Side-chain changes in a minibinder against Mycobacterium ulcerans RecX

Target, the regulatory protein RecX: MTVSFPPPSTSEPSREEQARALCLRLLTARSRTRAELAGQLAKRGYPEDVGDRVLDRLTAVGLVDDADFAADWVQSRRANAGKSRRALAAELQAKGVDQDVIGTALAGLDAGAERGRAEQLVRTKLRREKLTEDDARVTRRLVAMLARRGYSQTVACEVVIAELAAERDRRRV

Starting binder, 76 residues: GEEGELSEEEREEREEEREEEIFAMRILVKQDHKALTRLINYYEALGSDLKESQKILAKLRQMLKDLIEKYGWLLQ

The binder initially laid its first helix along RecX. Glutamates early in this helix paired with target arginines and a lysine. Its middle met target Asp68, Asp72, Gln75, Ser76 and Ala79, and its far end covered a largely hydrophobic patch of target Leu24, Leu27, Thr28, Val61 and Leu63. From the binder's second helix, Met63 touched target Thr28.

All structures and rankings here were computed, not measured. Each mutant was compared with the parent sequence, the best binder up to that point.

1. Glu17Phe, in the first helix, left predicted binding essentially unchanged. The glutamate had no steady partner, whereas the phenylalanine lay against target Arg128. The binder also shifted, and its Met63 lost contact with target Thr28, so gains and losses may have cancelled.

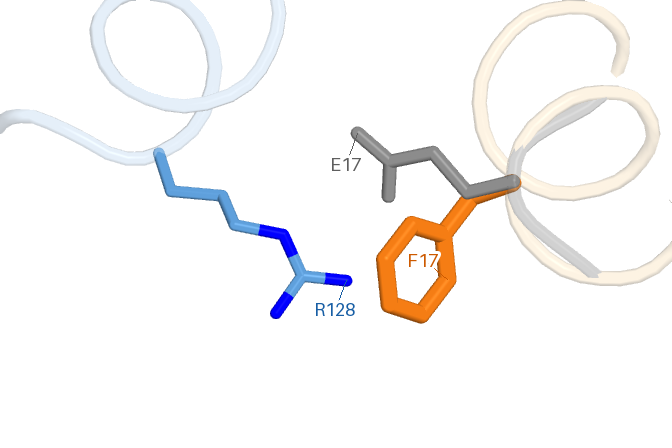
Glu17Phe beside target Arg128, with the old side chain gray, the new one orange and the target blue. These views use one predicted model apiece and draw its polar contacts as dashes; the discussion ignores those that don't recur across predictions.

2. Tyr42Met, toward the end of the first helix, ranked far lower. The tyrosine had covered target Leu24, Val61 and Leu63, and without it the binder could not be placed reliably. Methionine is also hydrophobic, which suggests that this patch needed something more, probably the broad, rigid ring.

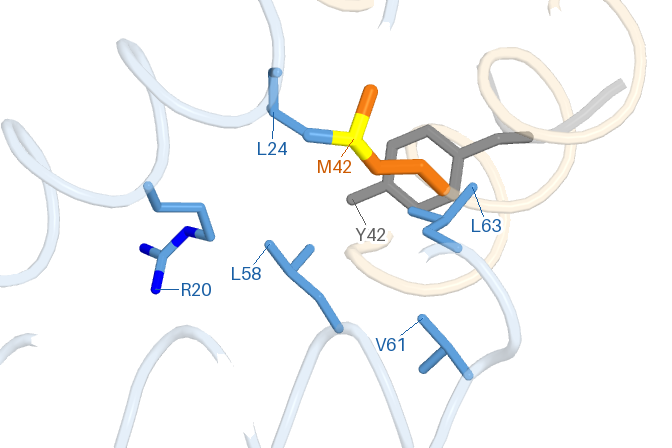
Tyr42Met with target Arg20, Leu24, Leu58, Val61 and Leu63.

3. The predicted effect of Phe23Val, midway along the first helix, was neutral. The ring had rested on target Ala79, while the shorter valine found no steady partner in a shifted pose. That contact therefore seemed dispensable.

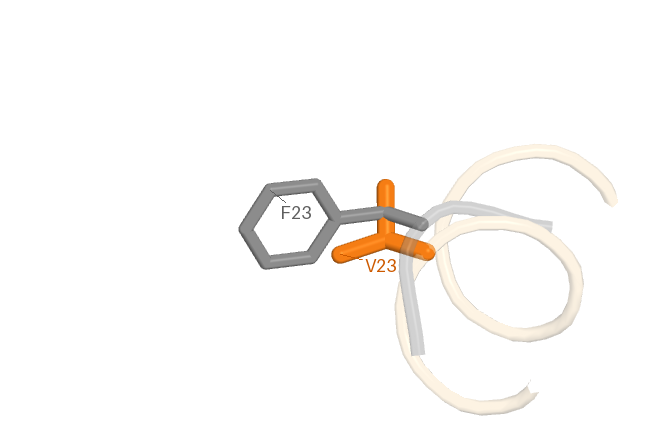
Phe23Val, with no target residue near enough to be drawn.

4. Leu6Gln, in the opening loop, and Glu9Trp, in the first helix, together ranked level with the parent sequence. Position 6 went from no steady contact to grazing the target. Tryptophan traded a salt bridge with target Arg137 for packing against target Lys125, Glu129, Arg141 and Leu142, plus a hydrogen bond to Glu129. As the pose moved, binder Ile27 and Gln31 each lost an interaction, possibly offsetting the added surface.

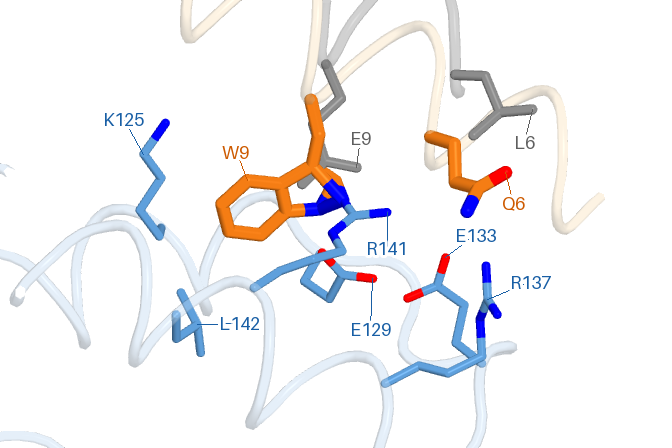
Leu6Gln and Glu9Trp with target Lys125, Glu129, Glu133, Arg137, Arg141 and Leu142.

5. Ala24Lys with Gln31Tyr, both in the first helix, was computed to be strongly unfavorable. Alanine had skimmed target Ala79 and Asn80, and glutamine had hydrogen-bonded to target Gln75 and the Asp72 backbone. The mutant had no dependable pose. Lost hydrogen bonds or added bulk could explain this, but neither change was tested alone.

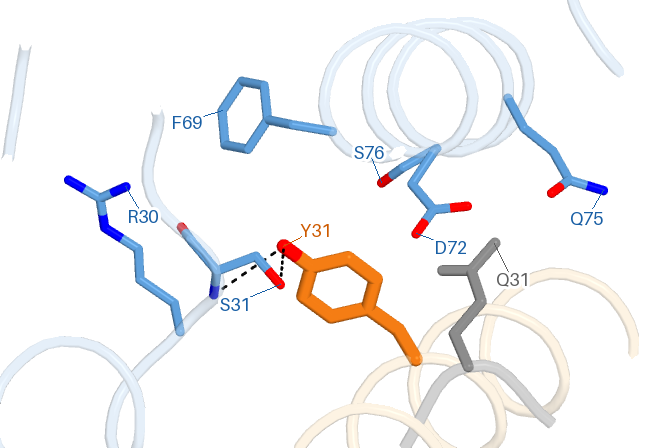
Gln31Tyr with target Arg30, Ser31, Phe69, Asp72, Gln75 and Ser76.

6. Gln31Met, alone, reduced predicted binding. Methionine still lay against target Asp72 but made neither of the glutamine's hydrogen bonds. Because the two side chains are similar in size, the missing amide was the likely cause.

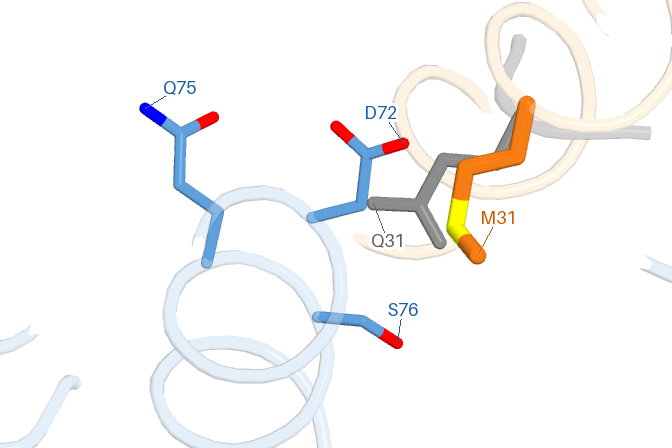
Gln31Met with target Asp72, Gln75 and Ser76.

7. Phe23Trp left the ranking about the same. The larger ring touched target Ala79, just as phenylalanine had. Together with the valine mutant, this suggested that side-chain size mattered little here.

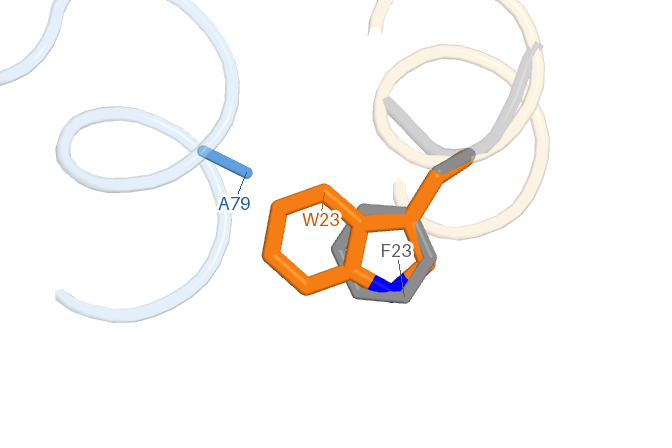
Phe23Trp beside target Ala79.

8. Ile27Ser, in the middle of the first helix, had a large negative predicted effect. Isoleucine had nestled against target Gln75 and Ser76, whereas the serine mutant gave no trustworthy complex. Even polar residues offer carbon surfaces for packing, and serine was probably too small and polar to cover them.

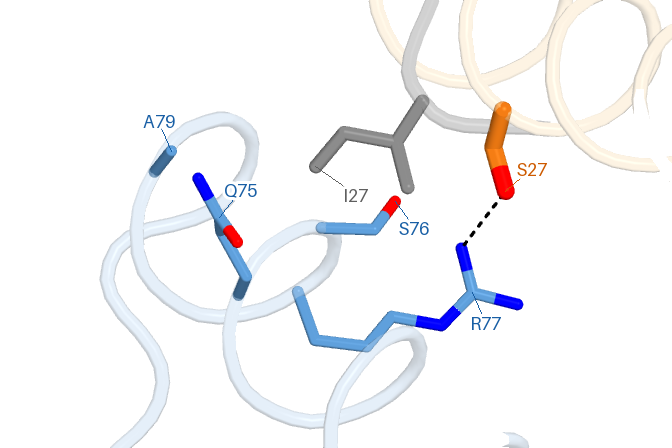
Ile27Ser with target Gln75, Ser76, Arg77 and Ala79.

9. With Ala24His, predicted binding was unchanged. The light touch of alanine on target Ala79 and Asn80 gave way to firmer contact with Asn80 in a shifted pose. The position accepted a larger residue without evident benefit.

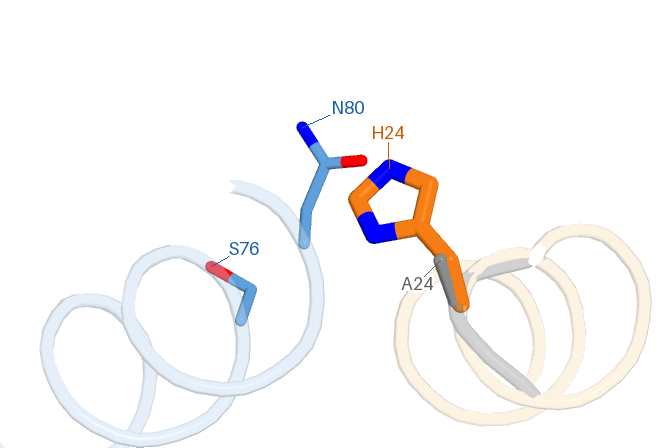
Ala24His with target Ser76 and Asn80.

10. Glu20Ile, in the first helix, was computed to be neutral. Salt bridges to target Arg148 and Arg149 disappeared, and the isoleucine settled against target Gln120 as the binder moved. Those charge pairs apparently contributed little, as is common where water competes for them.

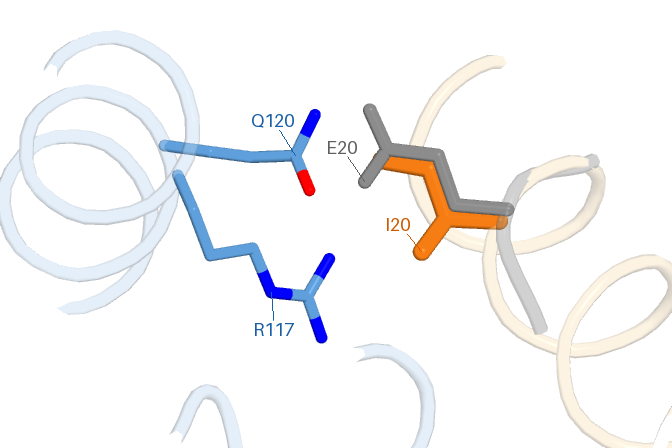
Glu20Ile with target Arg117 and Gln120.

11. Ser53Asp, near the start of the second helix, ranked slightly higher and became the parent sequence. Neither side chain had a steady target partner at this stage, so direct contacts did not explain the small gain. Elsewhere, binder Glu12 no longer approached the like-charged target Glu129, but that had also happened in neutral mutants.

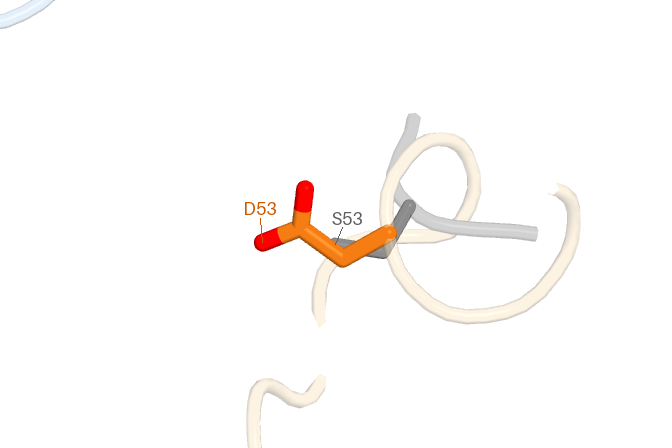
Ser53Asp, with no target residue near enough to be drawn.

12. Arg38Lys, in the first helix, made no appreciable difference to predicted binding. Lysine preserved the salt bridge to target Asp68, suggesting that either positive side chain could serve.

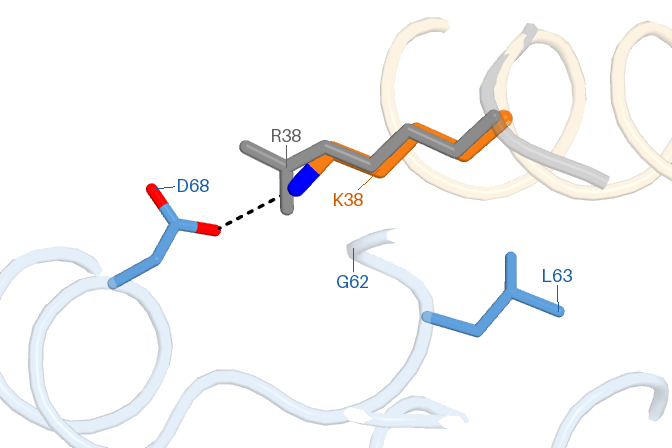
Arg38Lys with target Gly62, Leu63 and Asp68.

13. Glu21Arg and Ala35Arg, both in the first helix, together ranked about the same as the parent sequence. Position 21 had no steady contact before or after. Where alanine had only brushed target Ser31, Arg35 lay along target Arg30 and Ser31 and hydrogen-bonded to the backbone of target Leu27 and Thr28. The pose shifted, however, and binder Leu39 lost its contact with target Leu27.

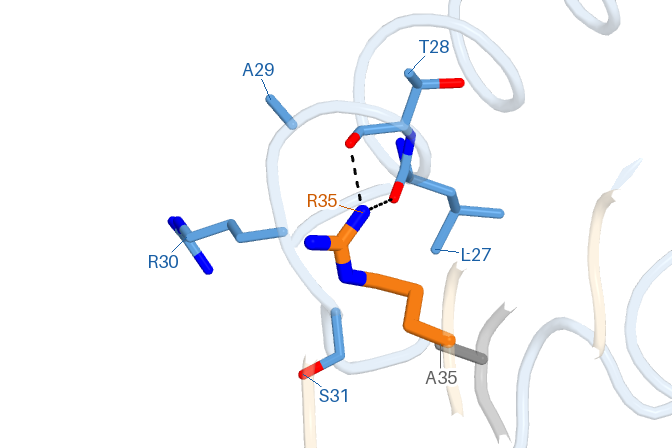
Ala35Arg with target Leu27, Thr28, Ala29, Arg30 and Ser31.

14. Ala35Arg by itself improved predicted binding and was carried forward. Arginine again lay along target Arg30 and Ser31 and bonded to the backbone of target Leu27 and Thr28. These last two sit at the end of a helix, where free carbonyl oxygens suit a positive hydrogen-bond donor, a plausible source of the gain. By comparison, Glu21Arg seemed to have masked this benefit in the previous mutant.

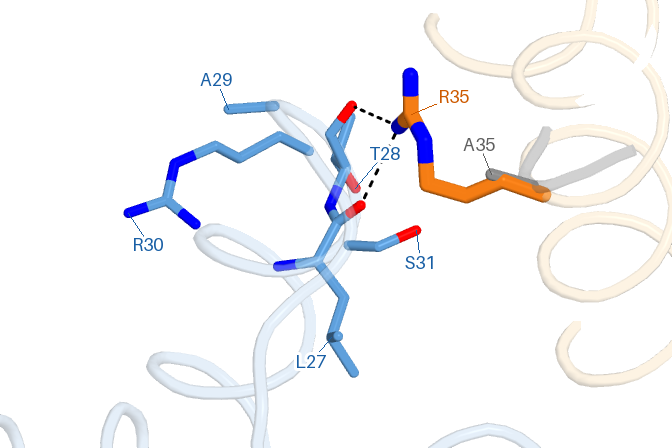
Ala35Arg with target Leu27 through Ser31, the old binder overlaid on the new pose.

15. The predicted effect of Leu28Gln, in the first helix, was negligible. Leucine had grazed target Ser76 and Asn80, and glutamine grazed only Ser76. There was probably little hydrophobic contact to lose.

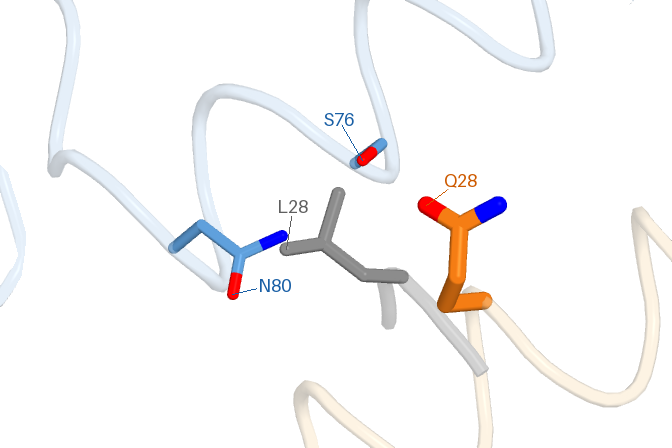
Leu28Gln with target Ser76 and Asn80.

16. Ala24Met with Gln31Met ranked lower. In a shifted pose, Met24 reached target Ala79 as well as Asn80, while Met31 lay against target Asp72 and Ser76 but lacked the hydrogen bond to the Asp72 backbone. Since Gln31Met had been unfavorable alone, it was the likelier cause, and the extra packing did not compensate.

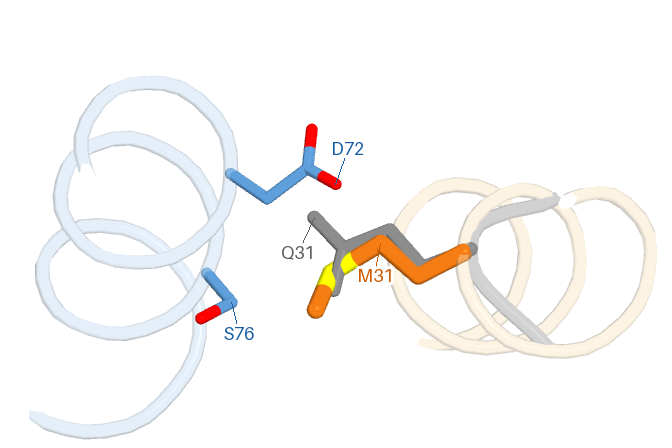
Gln31Met with target Asp72 and Ser76.

17. Arg38Lys, now in the parent sequence carrying Arg35, again left predicted binding unchanged. The salt bridge to target Asp68 survived a shift in pose, supporting the view that lysine and arginine were interchangeable here.

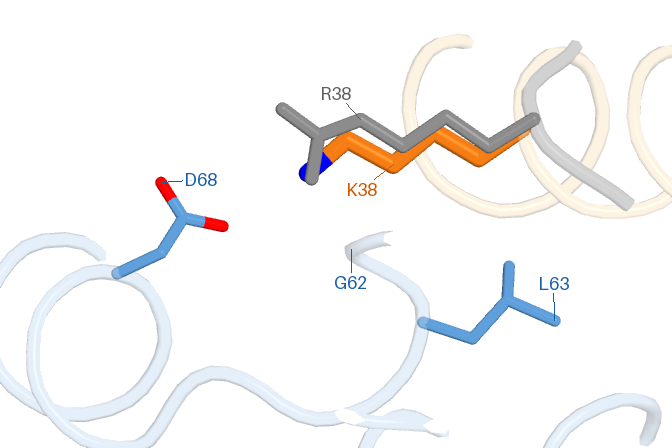
Arg38Lys with target Gly62, Leu63 and Asp68, the old binder overlaid on the new pose.

18. Glu21Arg with Tyr43Leu, both in the first helix, was computed to be favorable, and both changes were kept. Position 21 still had no steady partner. Leucine sat against target Leu24, which tyrosine had scarcely reached. Binder Tyr42 also gained contact with target Arg20, and binder Leu50 with target Pro13 and Glu17. The smaller side chain may have let this end seat more closely, although Tyr43Leu was never tested alone.

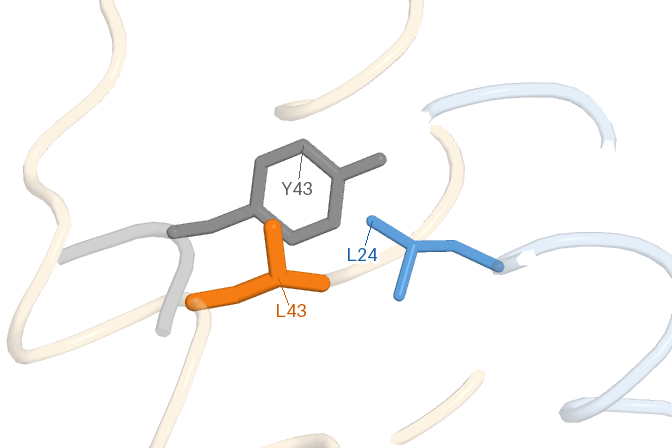
Tyr43Leu beside target Leu24.

The best design combined Glu21Arg, Ala35Arg, Tyr43Leu and Ser53Asp. It ranked far higher than the starting binder, and its interface was predicted with confidence.

Final binder: GEEGELSEEEREEREEEREERIFAMRILVKQDHKRLTRLINYLEALGSDLKEDQKILAKLRQMLKDLIEKYGWLLQ

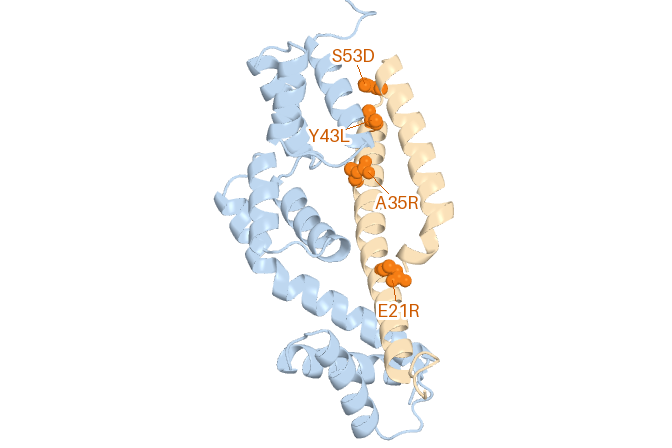
The final complex, with RecX pale blue, the binder pale orange and the changed side chains as orange spheres.

The predictions favored a binder anchored by the middle and far end of its first helix. They called for a substantial hydrophobic side chain at Ile27, a hydrogen-bonding amide at Gln31, a long positive donor at Arg35 and an aromatic ring at Tyr42, with Leu39 and Leu43 beside it on the target's hydrophobic patch. Binder Lys34 and either arginine or lysine at position 38 complemented the target's aspartates. In the final model, second-helix Glu52 and Asp53 paired with target Arg25 and Arg20, respectively. Binder Ile56 covered target Ala21, Leu24 and Arg25, and binder Lys59, Leu60 and Met63 surrounded target Thr28.

The changes to avoid, by these predictions, were those that removed the bulk at binder position 27, the amide at 31 or the ring at 42. New contacts from positions 9, 17 and 20, or a different size of side chain at 23, brought no computed advantage.